# Gripping the loops of a SnoaL-like protein

How can a small helical protein hold a surface where acidic loops and exposed backbone lie beside greasy side chains? Polar groups need partners to replace the water they lose, while nonpolar patches need a close fit. Our target is a SnoaL-like domain-containing protein from Flavobacteriaceae.

Target sequence: MGLKTKEIVEQFYQSNFYKDEDVLRSFLHPDVELSWYGTTGLRKLNLAGIAEISGQLAESYETLRAEIEKIVEDGENAAIHFTYHVTTIENPEEEMPLAHFIAIWETKDGKLFKGVQIGQLGEEIEDNPWS

Starting binder, 93 residues: DDEELKKEIVKKLRKIVIKKVKELRDEQIKLRRKGKKKKDFSEEKIFKYIKKLLKKAIKKILKNEEIAEIFEYFERFNIIDRLIKAWLILFYI

Here is the predicted structure of the unmutated complex.
């Protein structure tokens, strides 16, 4: 008996995966594929690619916090709507909304297996970056 | 005070990075709409371009004897690289 897909997704985004590769790998299927639809193009990421981005996030930010707006589930698929908030190393006292995302994950063998992600920049970054 | 000066410089550099990443993002979108996908910017070229801009900006901000000391501090702690990496992700969102 394992966790439901909704619980796996929620736990992943609330984890410190970006600071601990063992945590990251505990959530990701070895054959994971994430399709990230960004405004400049589609990026398809395997496990190594996700780990590389995760390491870059850890190098770039002091904290990365997912504010989960909603999770819905159907079978082994879960959709999550969340906002990433970051603090930077040079300004760790001020949390900033980076972007809003929706992701859909399919789990396999209790791990994140196939994901798709699309997002939009936070309004403060688009309209009035810090002053 | 040296710490306050460093913080003010970093704030100015952050604005430059964010602005330039968003400009390059918009430019790539325009190129793709014109069917020029082979002109896609590589992450490495974006990083190098912005790094060059930040180094020039530091020199313009610091027209006095503090340039070498501040530049040495930023290089020692990888401040420029980390600042670019922190906001380069905007290109992909």
């Amino acid at each position: 008996m394992g966790l439901k897909t909704k619980e796996i997704v929620e736990q992943f985004y609330q984890s410190n995966f970006y600071k601990d590769e063992d945590v990251l790998r505990s959530f990701l299927h070895p054959d994971v594929e994430l399709s990230w639809y960004g405004t400049t193009g589609l990026r398809k990421l395997n496990l190594a690619g996700i780990a590389e981005i995760s390491g870059q996030l850890a190098e770039s930010y002091e904290t990365l916090r997912a504010e989960i707006e909603k999770i819905v589930e159907d079978g082994e698929n879960a959709a999550i709507h969340f906002t990433y908030h970051v603090t930077t190393i040079e300004n760790p006292e001020e949390e900033m909304p980076l972007a809003h995302f929706i992701a859909i994950w399919e789990t396999k063998d209790g791990k994140l297996f196939k994901g798709v992600q699309i997002g939009q920049l936070g309004e403060e970054i688009e309209d009035n970056p810090w002053s | 005070d040296d710490e306050e000066l460093k913080k003010e410089i970093v704030k100015k550099l952050r604005k430059i990075v964010i602005k330039k990443v968003k400009e390059l993002r918009d430019e790539q979108i325009k190129l793709r709409r014109k069917g020029k996908k082979k002109k896609d910017f590589s992450e490495e070229k974006i990083f190098k371009y912005i790094k060059k801009l930040l180094k020039k900006a530091i020199k313009k901000i610091l027209k006095n004897e503090e340039i070498a000391e501040i530049f040495e501090y930023f290089e020692r702690f990888n401040i420029i690289d980390r600042l670019i990496k922190a906001w380069l992700i905007l290109f992909y969102i």

The structures and binding effects here, however plausible, are only predictions. Every replacement is in the binder, and each variant is built on and compared with the running best, initially the starting design.

## Variant 1

Do Q28F, I61N and L62A push affinity up or down?

Prediction: Up, and this becomes the running best.

In binder helix 1, Q28 hydrogen-bonds to the backbone of target T40. F28 gives up that bond but lies against both T39 and T40, whose methyl groups may suit a ring. Binder positions 61 and 62 make no lasting contact before or after. The pose also shifts, moving binder R14's salt bridge from target E90 to E94, so the credit cannot be assigned.

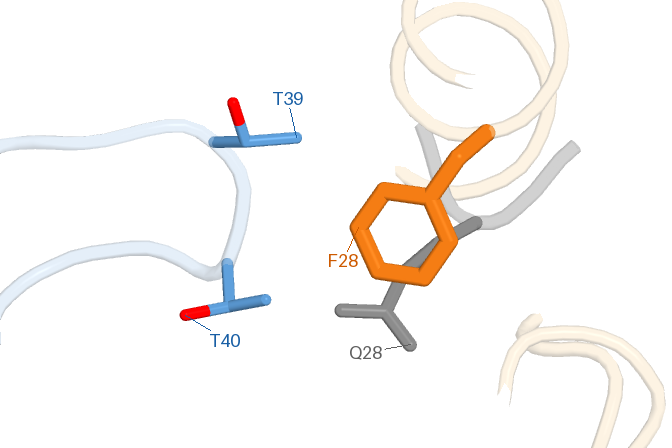
Q28F beside target T39 and T40, with the old side chain gray, the new orange and target residues blue. These views use one predicted model apiece and draw its polar contacts as dashes; some don't hold up in repeat predictions, and the text doesn't count them.

## Variant 2

Are K19W and D26R worth making?

Prediction: Probably, yes. Binding improves, and both are carried forward.

Neither original helix 1 residue holds the target steadily, nor does R26. W19, however, reaches target P129 and W130. Proline and tryptophan are good partners for an aromatic ring, making this the likelier source of the gain.

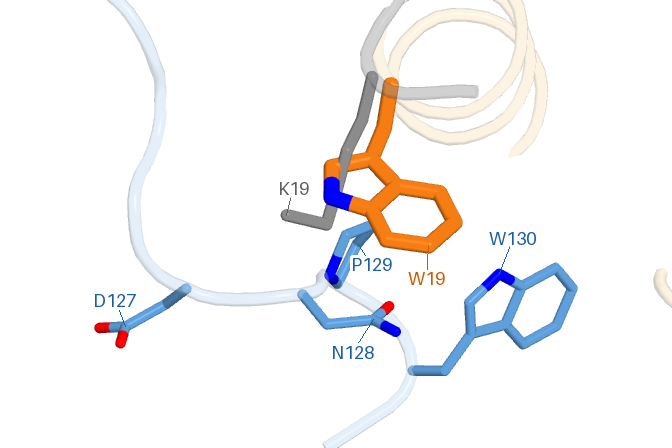
K19W with target D127 through W130.

## Variant 3

What would you anticipate from R14I, I16L and K38V?

Prediction: An improvement, giving a new running best.

I14 keeps the arginine's contacts with target N91 and M96, without the charge. L16 adds target P129 to its W130 contact, while binder K12, L13 and K15 join in against that pair. Binder loop position 38 stays out of contact. Helix 1 plausibly now offers a better nonpolar seat for the target's tail.

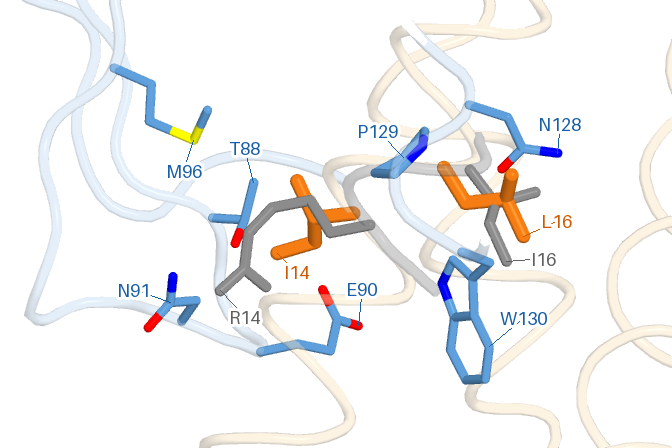
R14I and I16L with target residues including N91, M96, P129 and W130.

## Variant 4

How would I14F, W19L and R82N change engagement with the target?

Prediction: They weaken it greatly, and are dropped.

Binder W19 by now spans target I125, D127, N128 and P129; the smaller leucine reaches only N128. In helix 4, N82 reduces a salt bridge with target E90 to a hydrogen bond. F14 keeps target M96 but trades N91 for T88. Any of these could contribute.

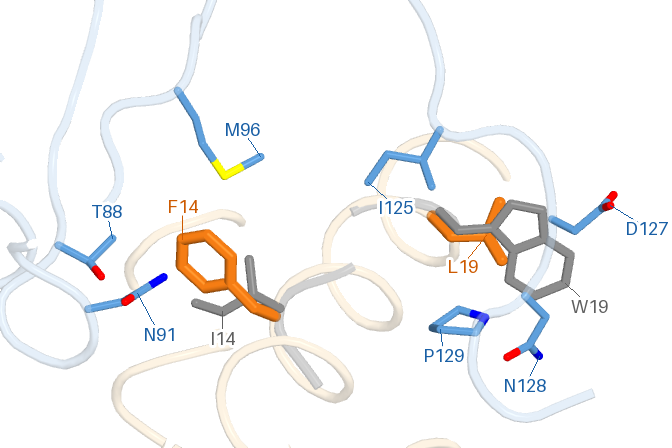
W19L and I14F with target residues including T88, M96 and D127 through P129.

## Variant 5

Would K15D, L16I and L83I compromise the binder's hold?

Prediction: Unlikely; it stays about the same, and the running best stands.

D15 only grazes target P129, where lysine rested, and I16 loses P129 but keeps W130. I83, like leucine, sits against target E90. These particular proline contacts seem dispensable.

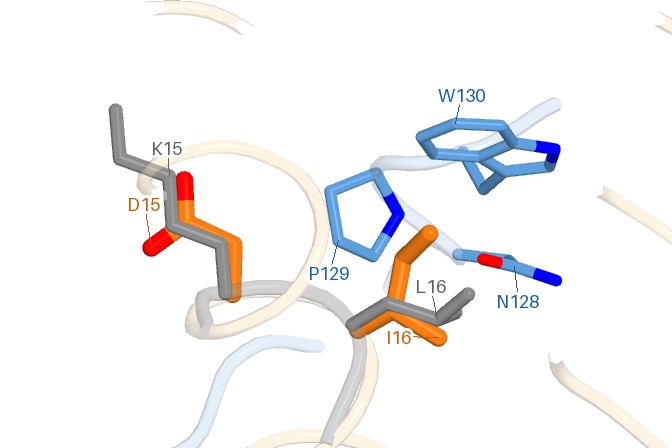
L16I and K15D with target N128, P129 and W130.

## Variant 6

Does binding get worse or better with K12D, R25H and F71L?

Prediction: Much worse, so none is kept.

D12 and, in helix 3, L71 still meet target W130. H25 preserves arginine's hydrogen bond to target T39 and its contact with L121. Binder A57 loses W130, and a backbone bond to T39 passes from binder Y92 to I93. Such modest changes do not explain the fall.

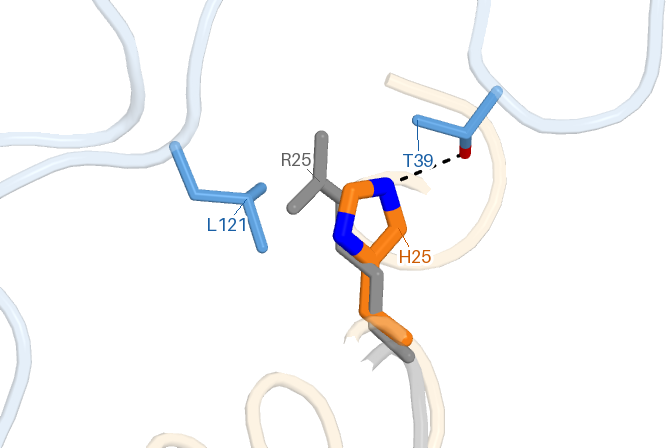
R25H with target T39 and L121.

## Variant 7

Which way do K15I, A86V and W87I move affinity?

Prediction: Sharply down; the running best is unchanged.

In helix 4, W87 covers target V86, T88, M96 and L98, whereas isoleucine scarcely reaches M96. Uncovering this largely nonpolar patch is a plausible cost. Binder I15 adds target I125, and the new valine adds packing against target S60 and Y61, but binder W19 loses target D127 and P129.

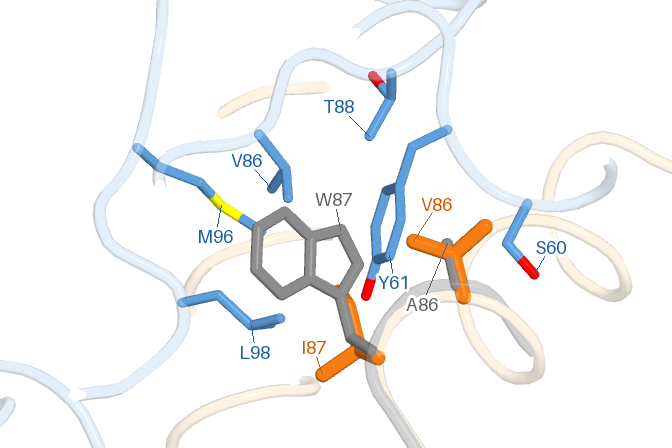
A86V and W87I with target S60, Y61, V86, T88, M96 and L98.

## Variant 8

Is it worth trying K85F with W87F?

Prediction: Probably not; binding falls steeply, and both are discarded.

No reliable pose emerges, so the new contacts are unknown. Phenylalanine cannot reproduce binder K85's salt bridge with target E59, and it offers a smaller ring than W87. This pair cannot tell us which matters.

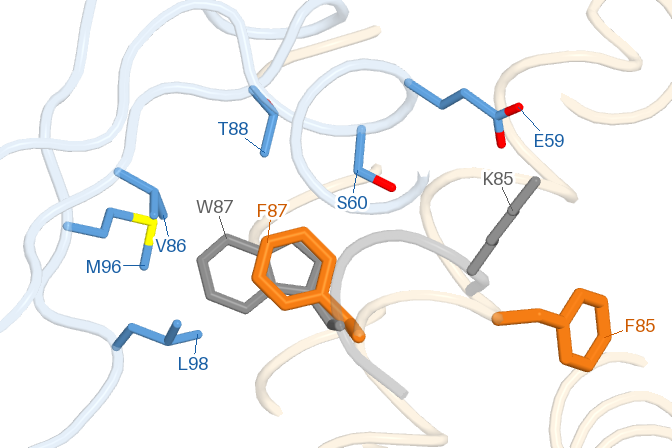
W87F and K85F laid onto the earlier design's pose, with target residues including E59, M96 and L98.

## Variant 9

What outcome would you expect from L13D, L83S and L90F?

Prediction: A large decline, so the leucines stay.

The model cannot place this binder with confidence. The three leucines touch target W130, E90, and L98 with L121, respectively. Two polar replacements remove greasy surface and the ring might crowd its site, though neither explanation is established.

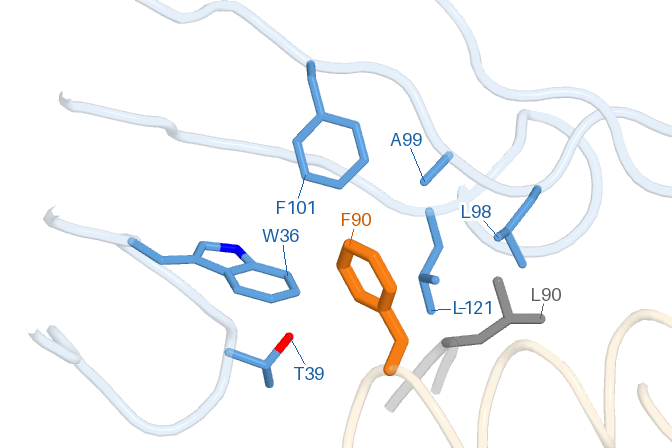
L90F with target residues including L98, F101 and L121.

## Variant 10

What do K22Y, F71L and I89V do to engagement?

Prediction: They leave it essentially unchanged, and are not adopted.

Y22 keeps lysine's contact with target L121, adds E124, and moves its backbone hydrogen bond from target E123 to G122. L71 loses target W130, and binder position 89 remains marginal. F71L alone therefore seems an unlikely explanation for variant 6.

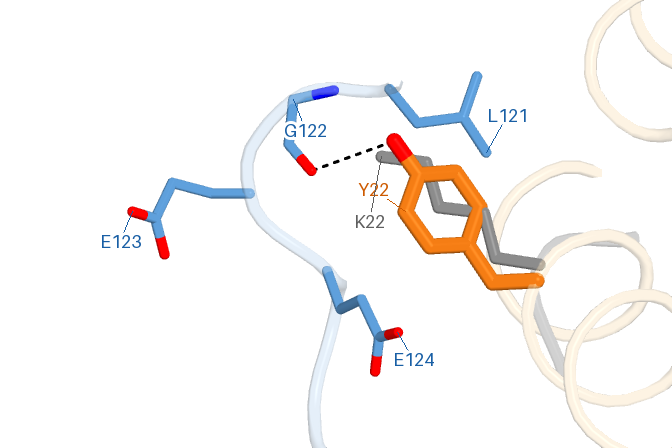
K22Y with target L121 through E124.

## Variant 11

Are L16R, R82E and L90A likely to loosen the hold?

Prediction: Yes, severely; the running best remains.

R16 adds hydrogen bonds at target P129 and W130, but binder K12 and L13 lose W130. E82 puts like charge near target E90, ending the salt bridge, and A90 keeps target L121 but no longer reaches L98. The new bonds apparently cannot offset the losses.

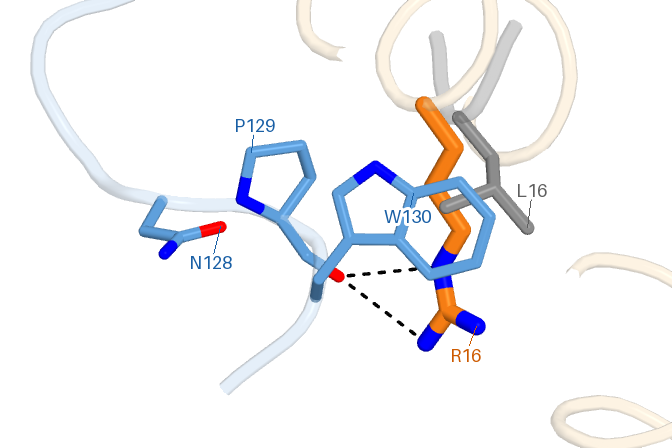
L16R with target N128, P129 and W130.

## Variant 12

Is binding better or worse with K11Y, K22W and I79K?

Prediction: Worse, most likely, and they are set aside.

W22 lies along target L121, E123 and E124 but lacks the backbone hydrogen bond that lysine and tyrosine each make. Binder R32 also loses its bond to target T40, while positions 11 and 79 remain peripheral. Unpaired backbone may be the cost.

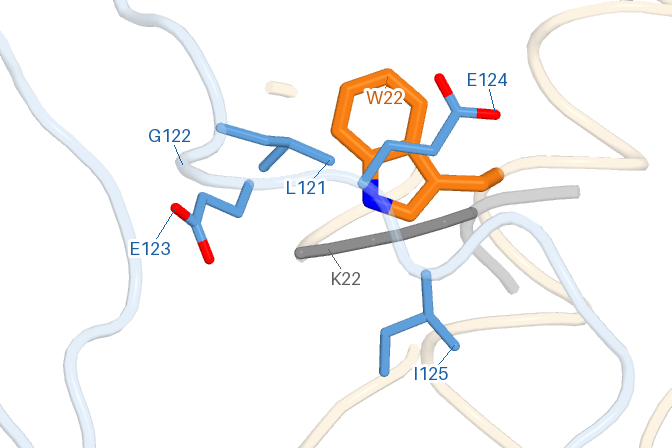
K22W with target L121 through I125.

## Variant 13

Would you say L13F, R25Q and R32K raise or lower affinity?

Prediction: They lower it considerably, and none is retained.

Binder R32 bonds to the backbone of target T39 and T40. Lysine keeps the charge yet hardly meets T40, suggesting that arginine's reach and branched donor group matter. Q25 still bonds to T39 but loses target L121, and F13 retains target W130.

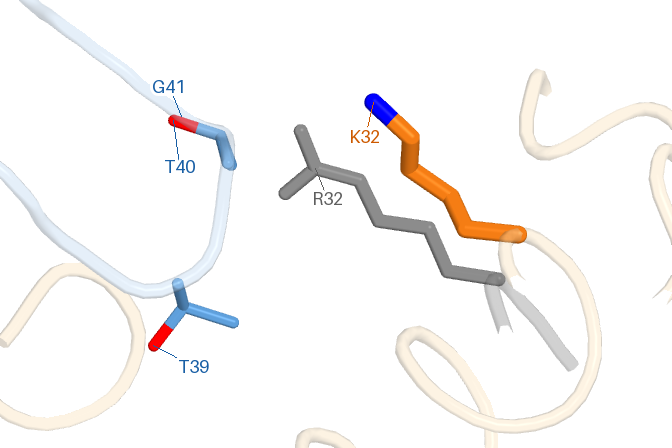
R32K with target T39, T40 and G41.

## Variant 14

Would V10I and K85F pay off?

Prediction: Probably not; binding drops far below the running best, which stands.

There is no trustworthy pose to inspect. V10I only slightly enlarges a side chain touching target E90. Both variants carrying K85F lose a dependable pose, casting suspicion on the missing bridge to target E59, though the replacement is never tested alone.

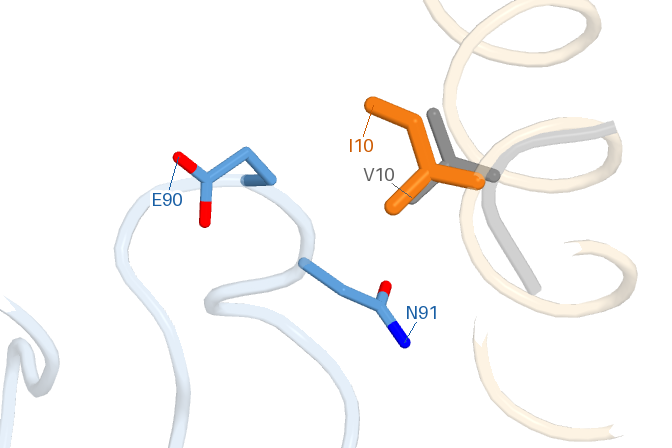
V10I laid onto the earlier design's pose, with target E90 and N91.

## Variant 15

What do you anticipate from R25W, I29T and I89V?

Prediction: A steep decline, so these are left behind.

The pose is too uncertain to read. Binder R25 and I29 both meet target T39, where a bulky ring or a smaller polar group may fit poorly. I89V, tolerated in variant 10, is less suspect.

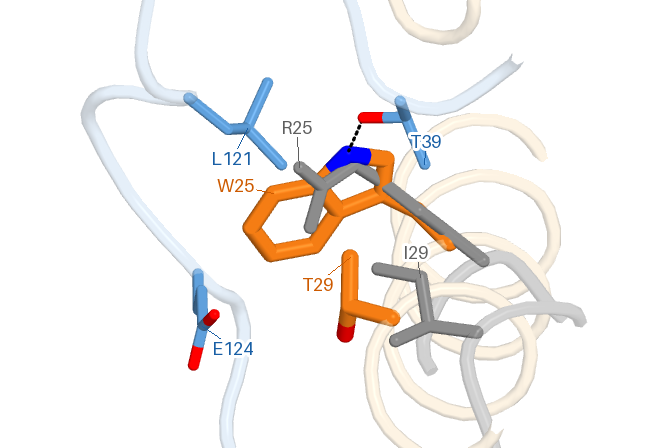
R25W and I29T with target T39, L121 and E124.

## Variant 16

How would A57E and W87F alter engagement?

Prediction: Hardly at all, and the running best is retained.

In helix 2, E57 exchanges alanine's packing on target W130 for a hydrogen bond to N128. F87 keeps target T88, M96 and L98, swapping V86 for Y61. A smaller ring can apparently cover this patch, which further implicates K85F in variant 8.

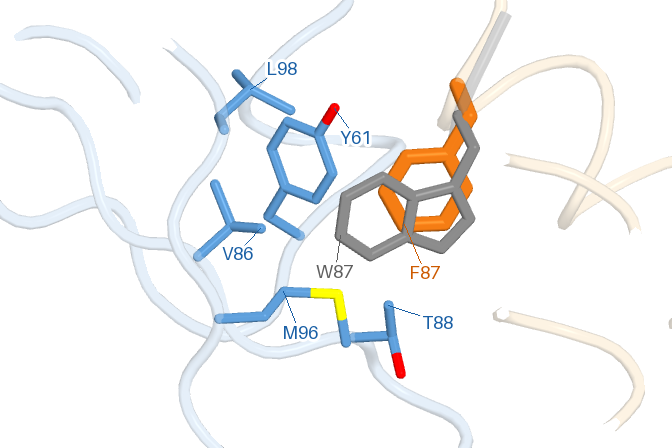
W87F with target Y61, V86, T88, M96 and L98.

## What does this target want?

The overall best is variant 3, carrying Q28F, I61N, L62A, K19W, D26R, R14I, I16L and K38V. It is predicted to bind far better than the start, with a confidently modelled interface.

Final binder: DDEELKKEIVKKLIKLVIWKVKELRREFIKLRRKGKKVKDFSEEKIFKYIKKLLKKAIKKNAKNEEIAEIFEYFERFNIIDRLIKAWLILFYI

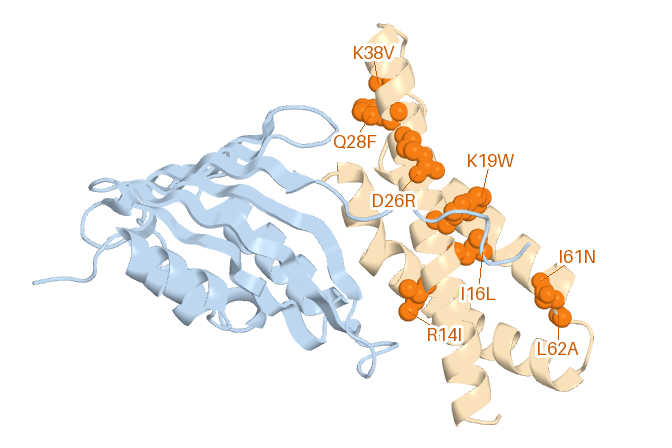
The final complex, target pale blue and binder pale orange, with side chains that differ from the start as orange spheres.

Because replacements come in groups, individual preferences remain inferences. The predictions favor nonpolar coverage: binder W19 along target I125 to P129, L13 and L16 against W130, and I14, L90 and an aromatic residue at 87 over the patch containing target M96 and L98.

They also favor well-placed polar partners: binder K85 for target E59, R82 for E90, and a hydrogen-bond donor at 22 for the backbone around G122 and E123. At target T39 and T40, they favor binder R25 and R32 alongside F28 and I29.

The changes to avoid, on this evidence, are removing those salt bridges, shrinking binder positions 19, 87 or 90 to small aliphatic side chains, and assuming that lysine can stand in for an arginine that bonds to backbone.